# Minibinder against a DUF1488 domain-containing protein

The target is a DUF1488 domain-containing protein from Bradyrhizobium; the sequence shown may be one domain of it.

Target sequence: MPLTRGKVLGYDLERLAFRFSMLNDEKTVECQISDAAMDKLAGERGTLSTARQAQFLAHRDAIEQIASDLFDAAPTVKGAVVRIFTKHIPK

Starting binder: MSIILKILIYFIKKILRKYGVKIEKSDSPKDLPAKAVNLLDNVNVSPADEAEGVNLIFLANKQIRKEEQ

Predicted complex (target, then binder):
């Protein structure tokens, strides 16, 4: 059940996470990736909030694959946010 | 610190303790939302606790920012 690309929603300072969406068929699936998870994926540390959109865009394909894999493993569909944490990042 | 923030911090501490995270006396209440993010990043918690933790982190950070203005 592959998710397809949605929208870039932006960095959220209160959630300490970058927000984006993906599509399951025609339904929007809200997604988030934590600061630490995105740093781990990028091999970076201490990325500033103002650099988070660029960091996301640079790794977007990999982040979206992880979101799709999490969605497939936990098919809780309606109202659920796919949340990528450090524990979900390979290696 | 406001009563609202104290309540939010109380519930954050409760989740942290439930999963064995140590809360040091040197820990500022303003640092506890970040500790909760670290818990969610590294520990598999129940789906209910994850949802509650995310909401508490959001509300606490929002309240902290409001009080620092």
């Amino acid at each position: 059940m592959p998710l397809t690309r949605g929208k870039v929603l932006g960095y959220d300072l209160e959630r300490l996470a970058f927000r984006f969406s993906m599509l399951n068929d025609e339904k929007t699936v809200e997604c988030q990736i934590s600061d630490a998870a995105m740093d781990k994926l990028a091999g970076e540390r201490g990325t500033l909030s103002t650099a988070r959109q660029a960091q996301f865009l640079a790794h977007r394909d990999a982040i979206e694959q992880i979101a799709s894999d999490l969605f497939d493993a936990a098919p809780t569909v309606k109202g659920a946010v796919v949340r990528i944490f450090t524990k979900h990042i390979p290696k | 610190m406001s009563i609202i923030l104290k309540i939010l911090i109380y519930f954050i501490k409760k989740i942290l303790r439930k999963y064995g995270v140590k809360i040091e006396k040197s820990d500022s209440p303003k640092d506890l939302p970040a500790k909760a993010v670290n818990l969610l990043d590294n520990v598999n918690v129940s789906p209910a606790d994850e949802a509650e933790g995310v909401n508490l982190i959001f509300l606490a950070n929002k309240q902290i920012r409001k009080e620092e203005q």

All structures here are computed models, and every change in binding was likewise predicted, never measured.

## 1. Positions 41, 44 and 65

The first candidate carried three mutations to the binder: D to P at position 41, N to Y at position 44 and R to L at position 65. Predicted binding was greatly reduced against the starting design, which stayed the running best. D41, in helix 2, had hydrogen-bonded to the target's S34 and T86 and packed against F85 and T86. R65, in helix 3, had formed a salt bridge with the target's E14, while N44 made only slight contact with K87. The variant could not be placed reliably, so its own contacts are unknown. Proline's side chain cannot form hydrogen bonds, which may explain part of the loss, but the three mutations were not separated.

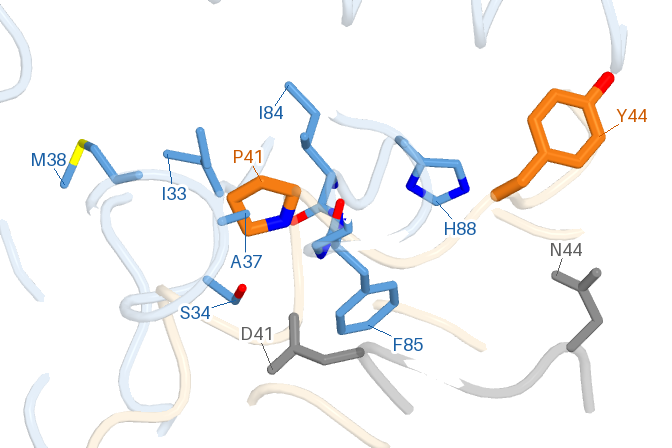
Close-up of D to P at position 41 and N to Y at position 44, laid onto the earlier design's pose, with the old side chains gray, the new ones orange and the target's I33, S34, A37, M38, I84, F85, T86 and H88 blue. Here and below, any dashes link polar atoms that lie close in one sampled model; a bond that most other predictions lack is treated as absent in the text.

## 2. Position 65

This candidate had a single mutation, R to Q at position 65 in the binder's helix 3. It is predicted to weaken binding by a large margin, and the running best was kept. R65 had packed on the target's E14 and paired with it in a salt bridge. Glutamine is polar but uncharged, so it cannot keep that salt bridge, a likely reason for the drop. The model gave no trustworthy position for the variant to confirm this.

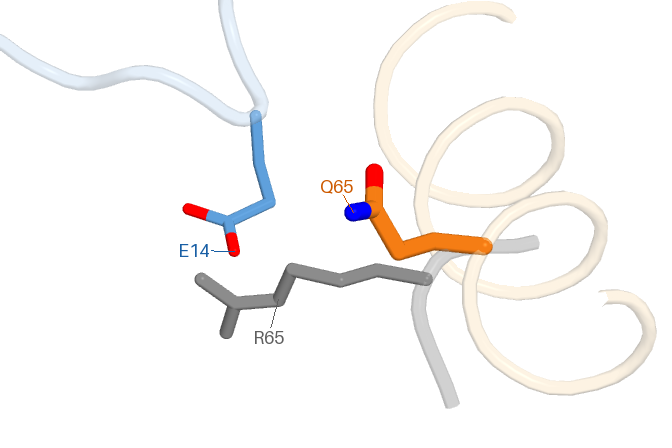
Close-up of R to Q at position 65, with the target's E14.

## 3. Positions 43, 50 and 58

Here the mutations were V to A at position 43, E to T at position 50 and F to W at position 58. Predicted binding was reduced, and the running best did not change. V43 sits in a loop, where its backbone hydrogen-bonded to the target's K87. In helix 3, E50 packed on F85, and F58 lay against E14 and R15. Threonine is shorter than glutamate and may have covered F85 less well. With no reliable placement for the variant, the loss cannot be assigned to any one of the three.

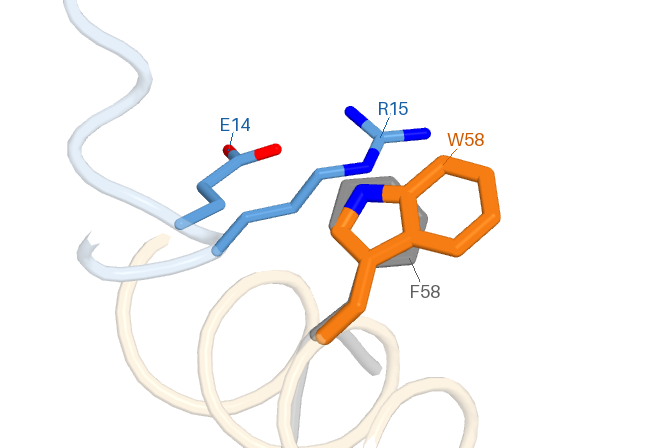
Close-up of F to W at position 58, with the target's E14 and R15.

## 4. Position 62

The only mutation was K to M at position 62, in the binder's helix 3. It is predicted to weaken binding, so the running best was retained. K62 had made only light contact with the target's E14, whereas M62 packed against it more fully. The extra contact brought no predicted gain. A plausible reason is charge: lysine's positive charge suits a spot beside an acidic residue, and methionine has none to offer.

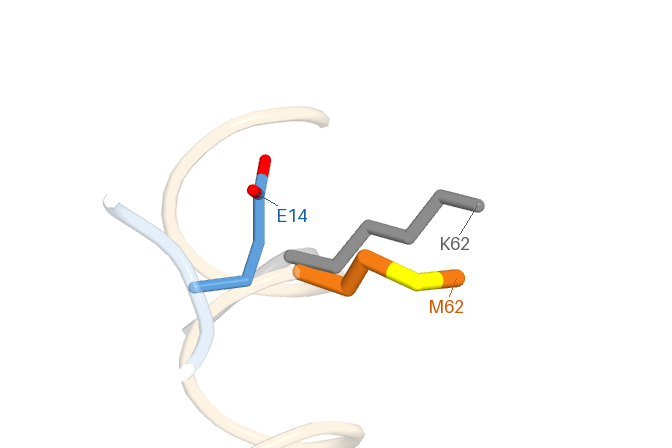
Close-up of K to M at position 62, with the target's E14.

## 5. Position 54

This candidate changed V to A at position 54, in the middle of the binder's helix 3. The mutation is predicted to strengthen binding by a large margin, and it was carried forward in a new running best. Both V54 and A54 packed on the target's R83, so the listed contacts do not account for the size of the gain. Alanine is smaller, and may simply fit more easily beside the long arginine.

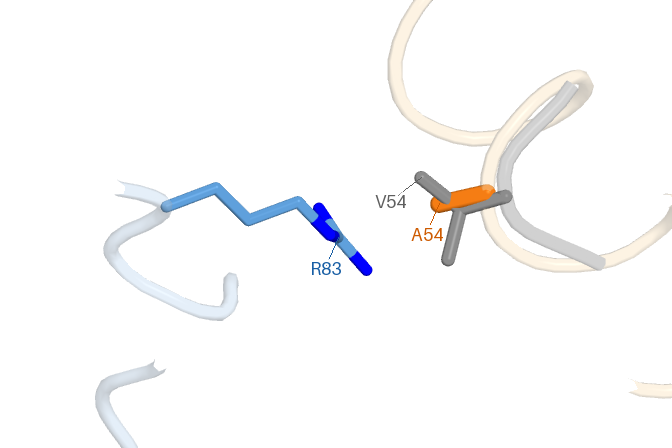
Close-up of V to A at position 54, with the target's R83.

## 6. Positions 40, 51 and 61

Three mutations were made to the running best: L to P at position 40, A to E at position 51 and N to D at position 61. Predicted binding was greatly reduced, and the running best stood. L40, in helix 2, had packed on the target's F85, and its backbone had hydrogen-bonded to K87. In helix 3, A51 lightly touched R83, while N61 packed on E14 and its side chain hydrogen-bonded to E14's backbone. Proline tends to disrupt helices, which may have disturbed helix 2. The variant's pose was too uncertain to show which mutation mattered most.

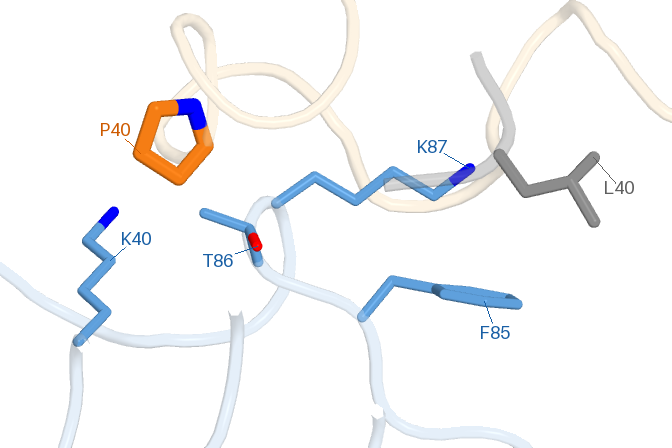
Close-up of L to P at position 40, laid onto the earlier design's pose, with the target's K40, F85, T86 and K87.

## 7. Positions 42, 50 and 54

The mutations were N to Q at position 42, E to L at position 50 and A to Q at position 54. Together they are predicted to weaken binding strongly, and none was kept. N42, in helix 2, had only brushed the target's T86. In helix 3, E50 packed on R83 and F85, and A54 packed on R83. Leucine removes a negative charge from beside the positive R83, which may have contributed. No dependable pose emerged, and the effects of the three remain tangled.

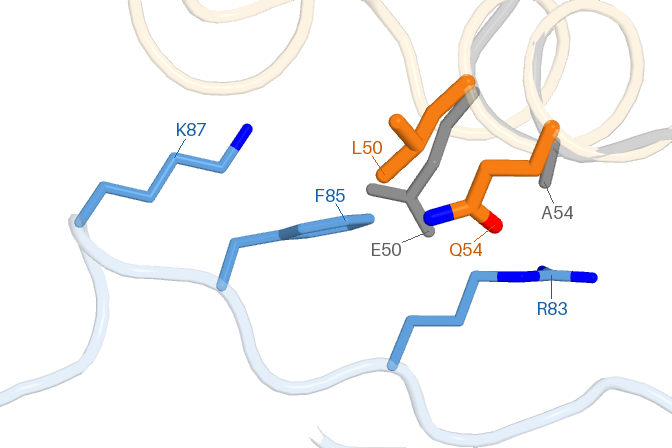
Close-up of E to L at position 50 and A to Q at position 54, laid onto the earlier design's pose, with the target's R83, F85 and K87.

## 8. Positions 41, 50 and 61

This candidate combined D to T at position 41, E to T at position 50 and N to D at position 61. There was a large fall in predicted binding, and the running best was unchanged. The mutations touched three contacting positions at once: D41 with its hydrogen bonds to the target's S34 and T86, E50 against R83 and F85, and N61 at E14. Aspartate at position 61 would put a negative charge close to the acidic E14, a possible source of repulsion. The model could not settle the variant's position, so this is only one candidate explanation.

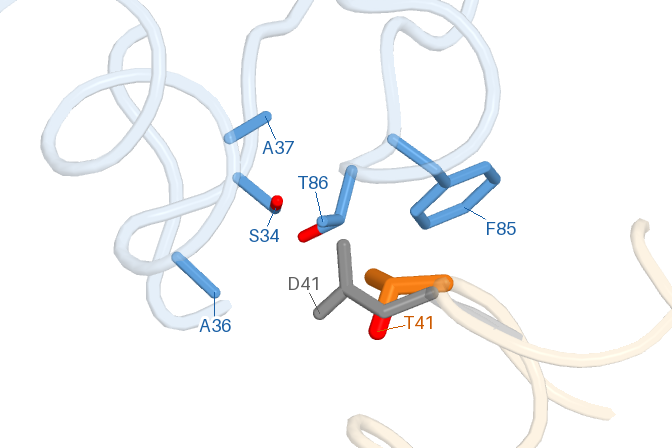
Close-up of D to T at position 41, laid onto the earlier design's pose, with the target's S34, A36, A37, F85 and T86.

## 9. Position 40

L to Y at position 40, in helix 2, was the sole mutation. It is predicted to weaken binding by a large margin, leaving the running best in place. L40 had packed on the target's F85, with its backbone hydrogen-bonded to K87. Tyrosine is much larger than leucine and carries a polar group, so it probably fits poorly in the same space. The new contacts could not be read with any confidence.

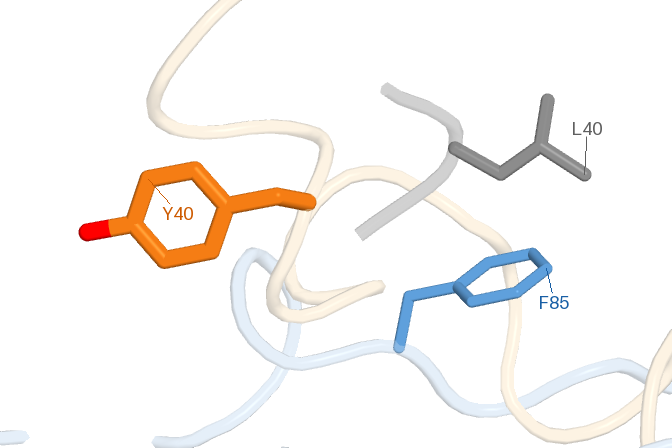
Close-up of L to Y at position 40, laid onto the earlier design's pose, with the target's F85.

## 10. Position 58

The mutation was F to H at position 58, in helix 3. Predicted binding was essentially unchanged, and the running best kept its phenylalanine. F58 had packed on the target's E14 and R15. H58 kept that packing and added a hydrogen bond to E14, but elsewhere the binder's R65 lost its packing on L13. The gain and the loss may have roughly cancelled.

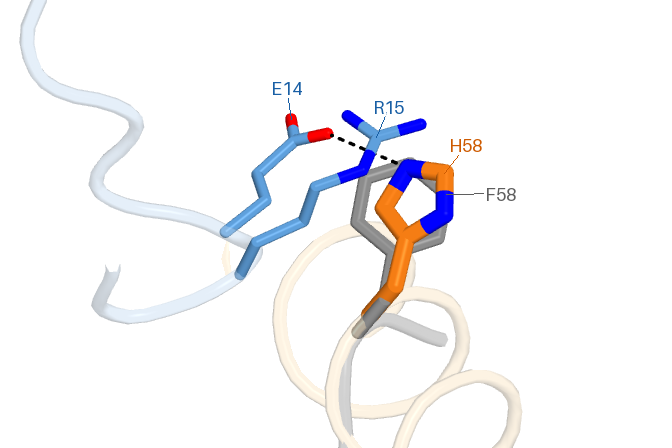
Close-up of F to H at position 58, with the target's E14 and R15.

## 11. Position 10

This candidate changed Y to F at position 10, in the binder's helix 1. The mutation left predicted binding about the same, and it was not carried forward. Neither side chain made a steady contact with the target. Since the mutation removes only a hydroxyl group away from the interface, a neutral result is unsurprising.

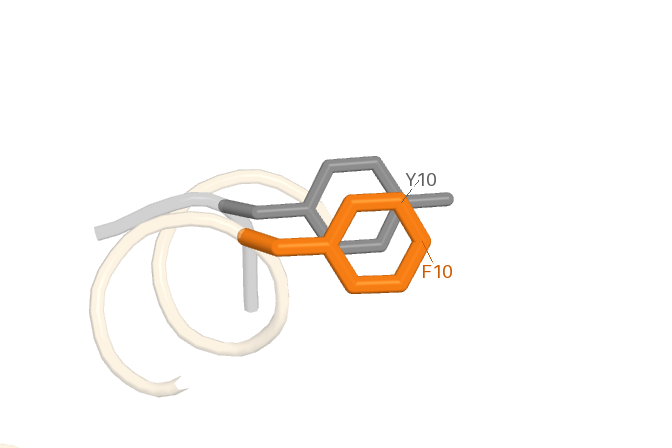
Close-up of Y to F at position 10, with no target residue close enough to be drawn.

## 12. Positions 37, 43 and 55

Three mutations came together: V to Q at position 37, V to T at position 43 and N to E at position 55. Predicted binding was improved, and all three entered the new running best. In helix 2, V37 had hardly reached the target's L16, while Q37 packed on it. T43 kept the loop's backbone hydrogen bond to K87. In helix 3, N55 had no steady contact, but E55 formed a salt bridge with R15. That pairing of opposite charges may have helped, though no single mutation can be given the credit.

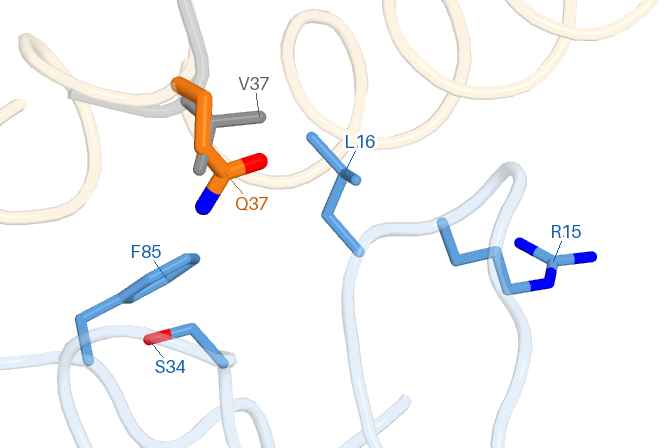
Close-up of V to Q at position 37, with the target's R15, L16, S34 and F85.

## 13. Positions 40, 54 and 58

The mutations were L to F at position 40, A to L at position 54 and F to M at position 58. This set is predicted to weaken binding greatly, and the running best remained as it was. L40 had packed on the target's F85, A54 on R83, and F58 on E14 and R15. Positions 40 and 54 both received bulkier side chains, which may have crowded the interface. The variant had no well-defined pose, so the three effects cannot be told apart.

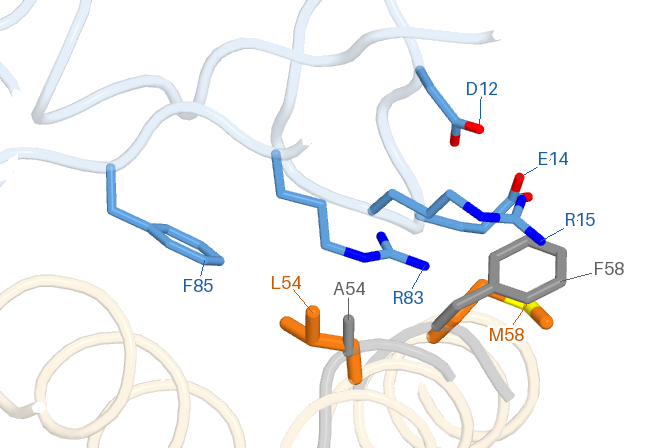
Close-up of F to M at position 58 and A to L at position 54, with the target's D12, E14, R15, R83 and F85.

## 14. Positions 41, 58 and 62

Here D became K at position 41, F became Y at position 58 and K became L at position 62. Predicted binding dropped by a large margin, and none of the mutations was adopted. D41 had hydrogen-bonded to the target's S34 and T86, F58 had packed on E14 and R15, and K62 had packed on E14. Lysine at position 41 reverses the charge near the target's positive K87, a plausible cause of trouble. Without a reliable pose, the tyrosine and leucine cannot be judged separately.

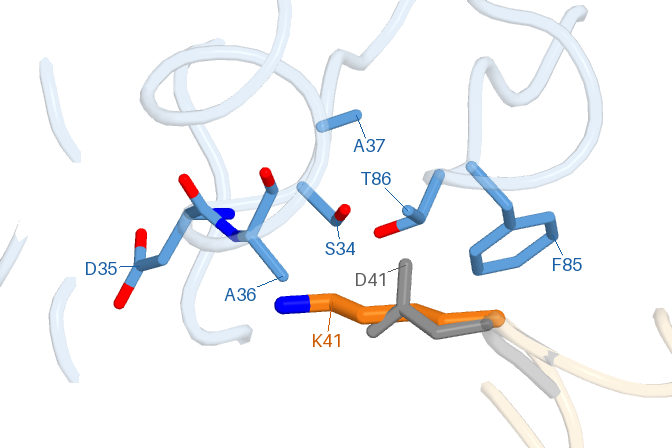
Close-up of D to K at position 41, laid onto the earlier design's pose, with the target's S34, D35, A36, A37, F85 and T86.

## 15. Positions 37, 40 and 50

This candidate carried Q to I at position 37, L to K at position 40 and E to S at position 50. The combination is predicted to weaken binding severely, so the running best was kept. In helix 2, Q37 had packed on the target's L16 and L40 on F85; in helix 3, E50 had also packed on F85. Lysine puts a charge where nonpolar leucine had met an aromatic ring, which may have cost much of that packing. The variant's placement was unclear, and the isoleucine's own effect is unknown.

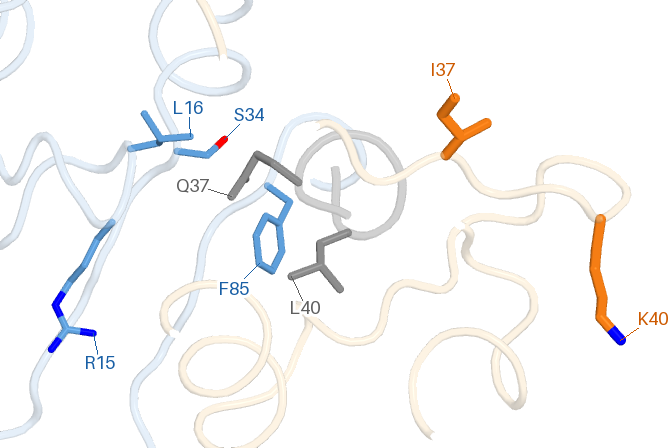
Close-up of Q to I at position 37 and L to K at position 40, laid onto the earlier design's pose, with the target's R15, L16, S34 and F85.

## 16. Position 58

The single mutation was F to K at position 58, in helix 3. Predicted binding was greatly reduced, and F58 stayed in the running best. The phenylalanine had packed on the target's E14 and R15. Lysine has no aromatic ring and brings a positive charge close to R15, which probably outweighed any attraction to E14. The model offered no firm pose in which to check this.

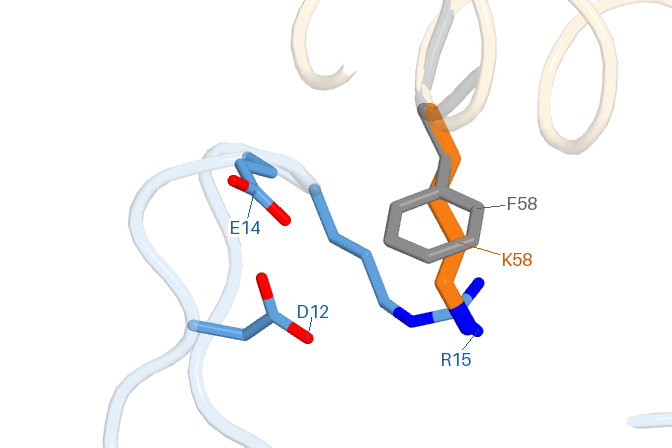
Close-up of F to K at position 58, laid onto the earlier design's pose, with the target's D12, E14 and R15.

## 17. Positions 47, 52 and 58

The mutations were P to K at position 47, E to M at position 52 and F to Y at position 58, all in helix 3. Predicted binding was improved, and all three were carried into the new running best. Y58 packed on the target's E14 and R15 just as F58 had, keeping an aromatic ring there. Positions 47 and 52 had no steady target contact before or after. The contacts therefore do not explain the gain, and it cannot be assigned to one mutation.

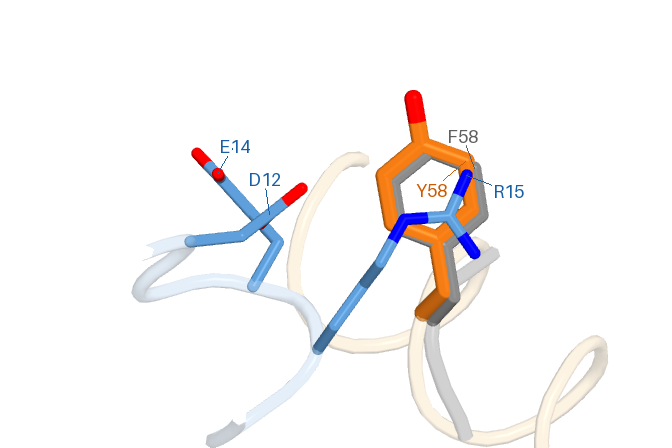
Close-up of F to Y at position 58, with the target's D12, E14 and R15.

## 18. Position 37

This candidate changed Q to L at position 37, in helix 2. The mutation is predicted to strengthen binding, and it joined the running best. Q37 had made only light contacts with the target's R15, L16, S34 and F85. L37 gave up that spread and packed on L16 instead. Two nonpolar side chains suit each other, which likely accounts for the improvement.

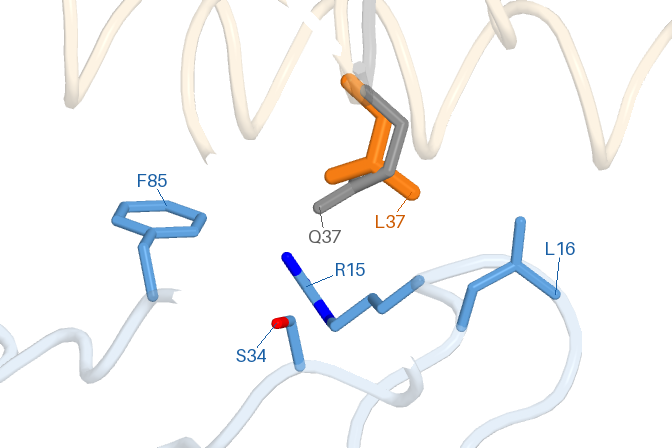
Close-up of Q to L at position 37, with the target's R15, L16, S34 and F85.

## Overall best

The last candidate was the overall best, with predicted binding far stronger than the starting design's. It combines L37, T43, K47, M52, A54, E55 and Y58 with the unchanged remainder of the binder.

Final binder: MSIILKILIYFIKKILRKYGVKIEKSDSPKDLPAKALNLLDNTNVSKADEAMGAELIYLANKQIRKEEQ

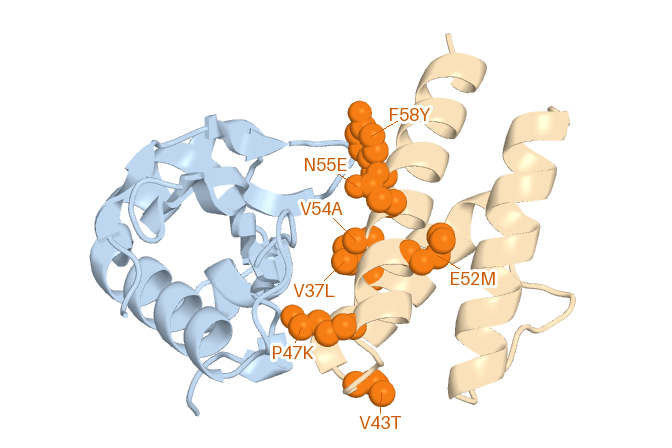
The whole final complex, with the target pale blue, the binder pale orange and the side chains that differ from the start shown as orange spheres.

## What this target wants from a binder

The predictions favor a binder whose helix 2 and following loop meet the target's F85, T86 and K87, while helix 3 runs along R83 and the loop residues L13, E14 and R15.

In helix 2, position 40 favors leucine against F85: tyrosine alone was strongly unfavorable, and proline, phenylalanine and lysine appeared only in sets that fell. D41 is best kept for its hydrogen bonds to S34 and T86, although its replacements were never tested alone. Position 37 favors leucine over glutamine, facing L16. In the loop, threonine at position 43 is compatible with the backbone hydrogen bond to K87.

In helix 3, position 54 favors small alanine over valine beside R83; glutamine and leucine appeared there only in sets that fell. Keeping E50 near R83 and F85 is prudent, since every set that replaced it lost predicted binding. E55 offers a salt bridge to R15, but its separate value is unproven. Position 58 favors an aromatic ring: phenylalanine, tyrosine and histidine were all tolerated in at least one candidate, while lysine was strongly unfavorable. Tryptophan's part in a weaker set is unresolved.

Near E14, the predictions favor keeping positive charge at positions 62 and 65. Methionine at 62 and glutamine at 65 each lowered predicted binding on their own, even though R65 packs on L13 in the final model rather than showing its original salt bridge. N61 is also worth keeping for its hydrogen bond to E14's backbone; aspartate there appeared only in sets that fell.

The main things to avoid are bulk or charge at position 40, lost positive charge near E14, and lysine at position 58. More contact is not enough by itself: methionine at position 62 packed more fully on E14, yet was predicted to bind less well.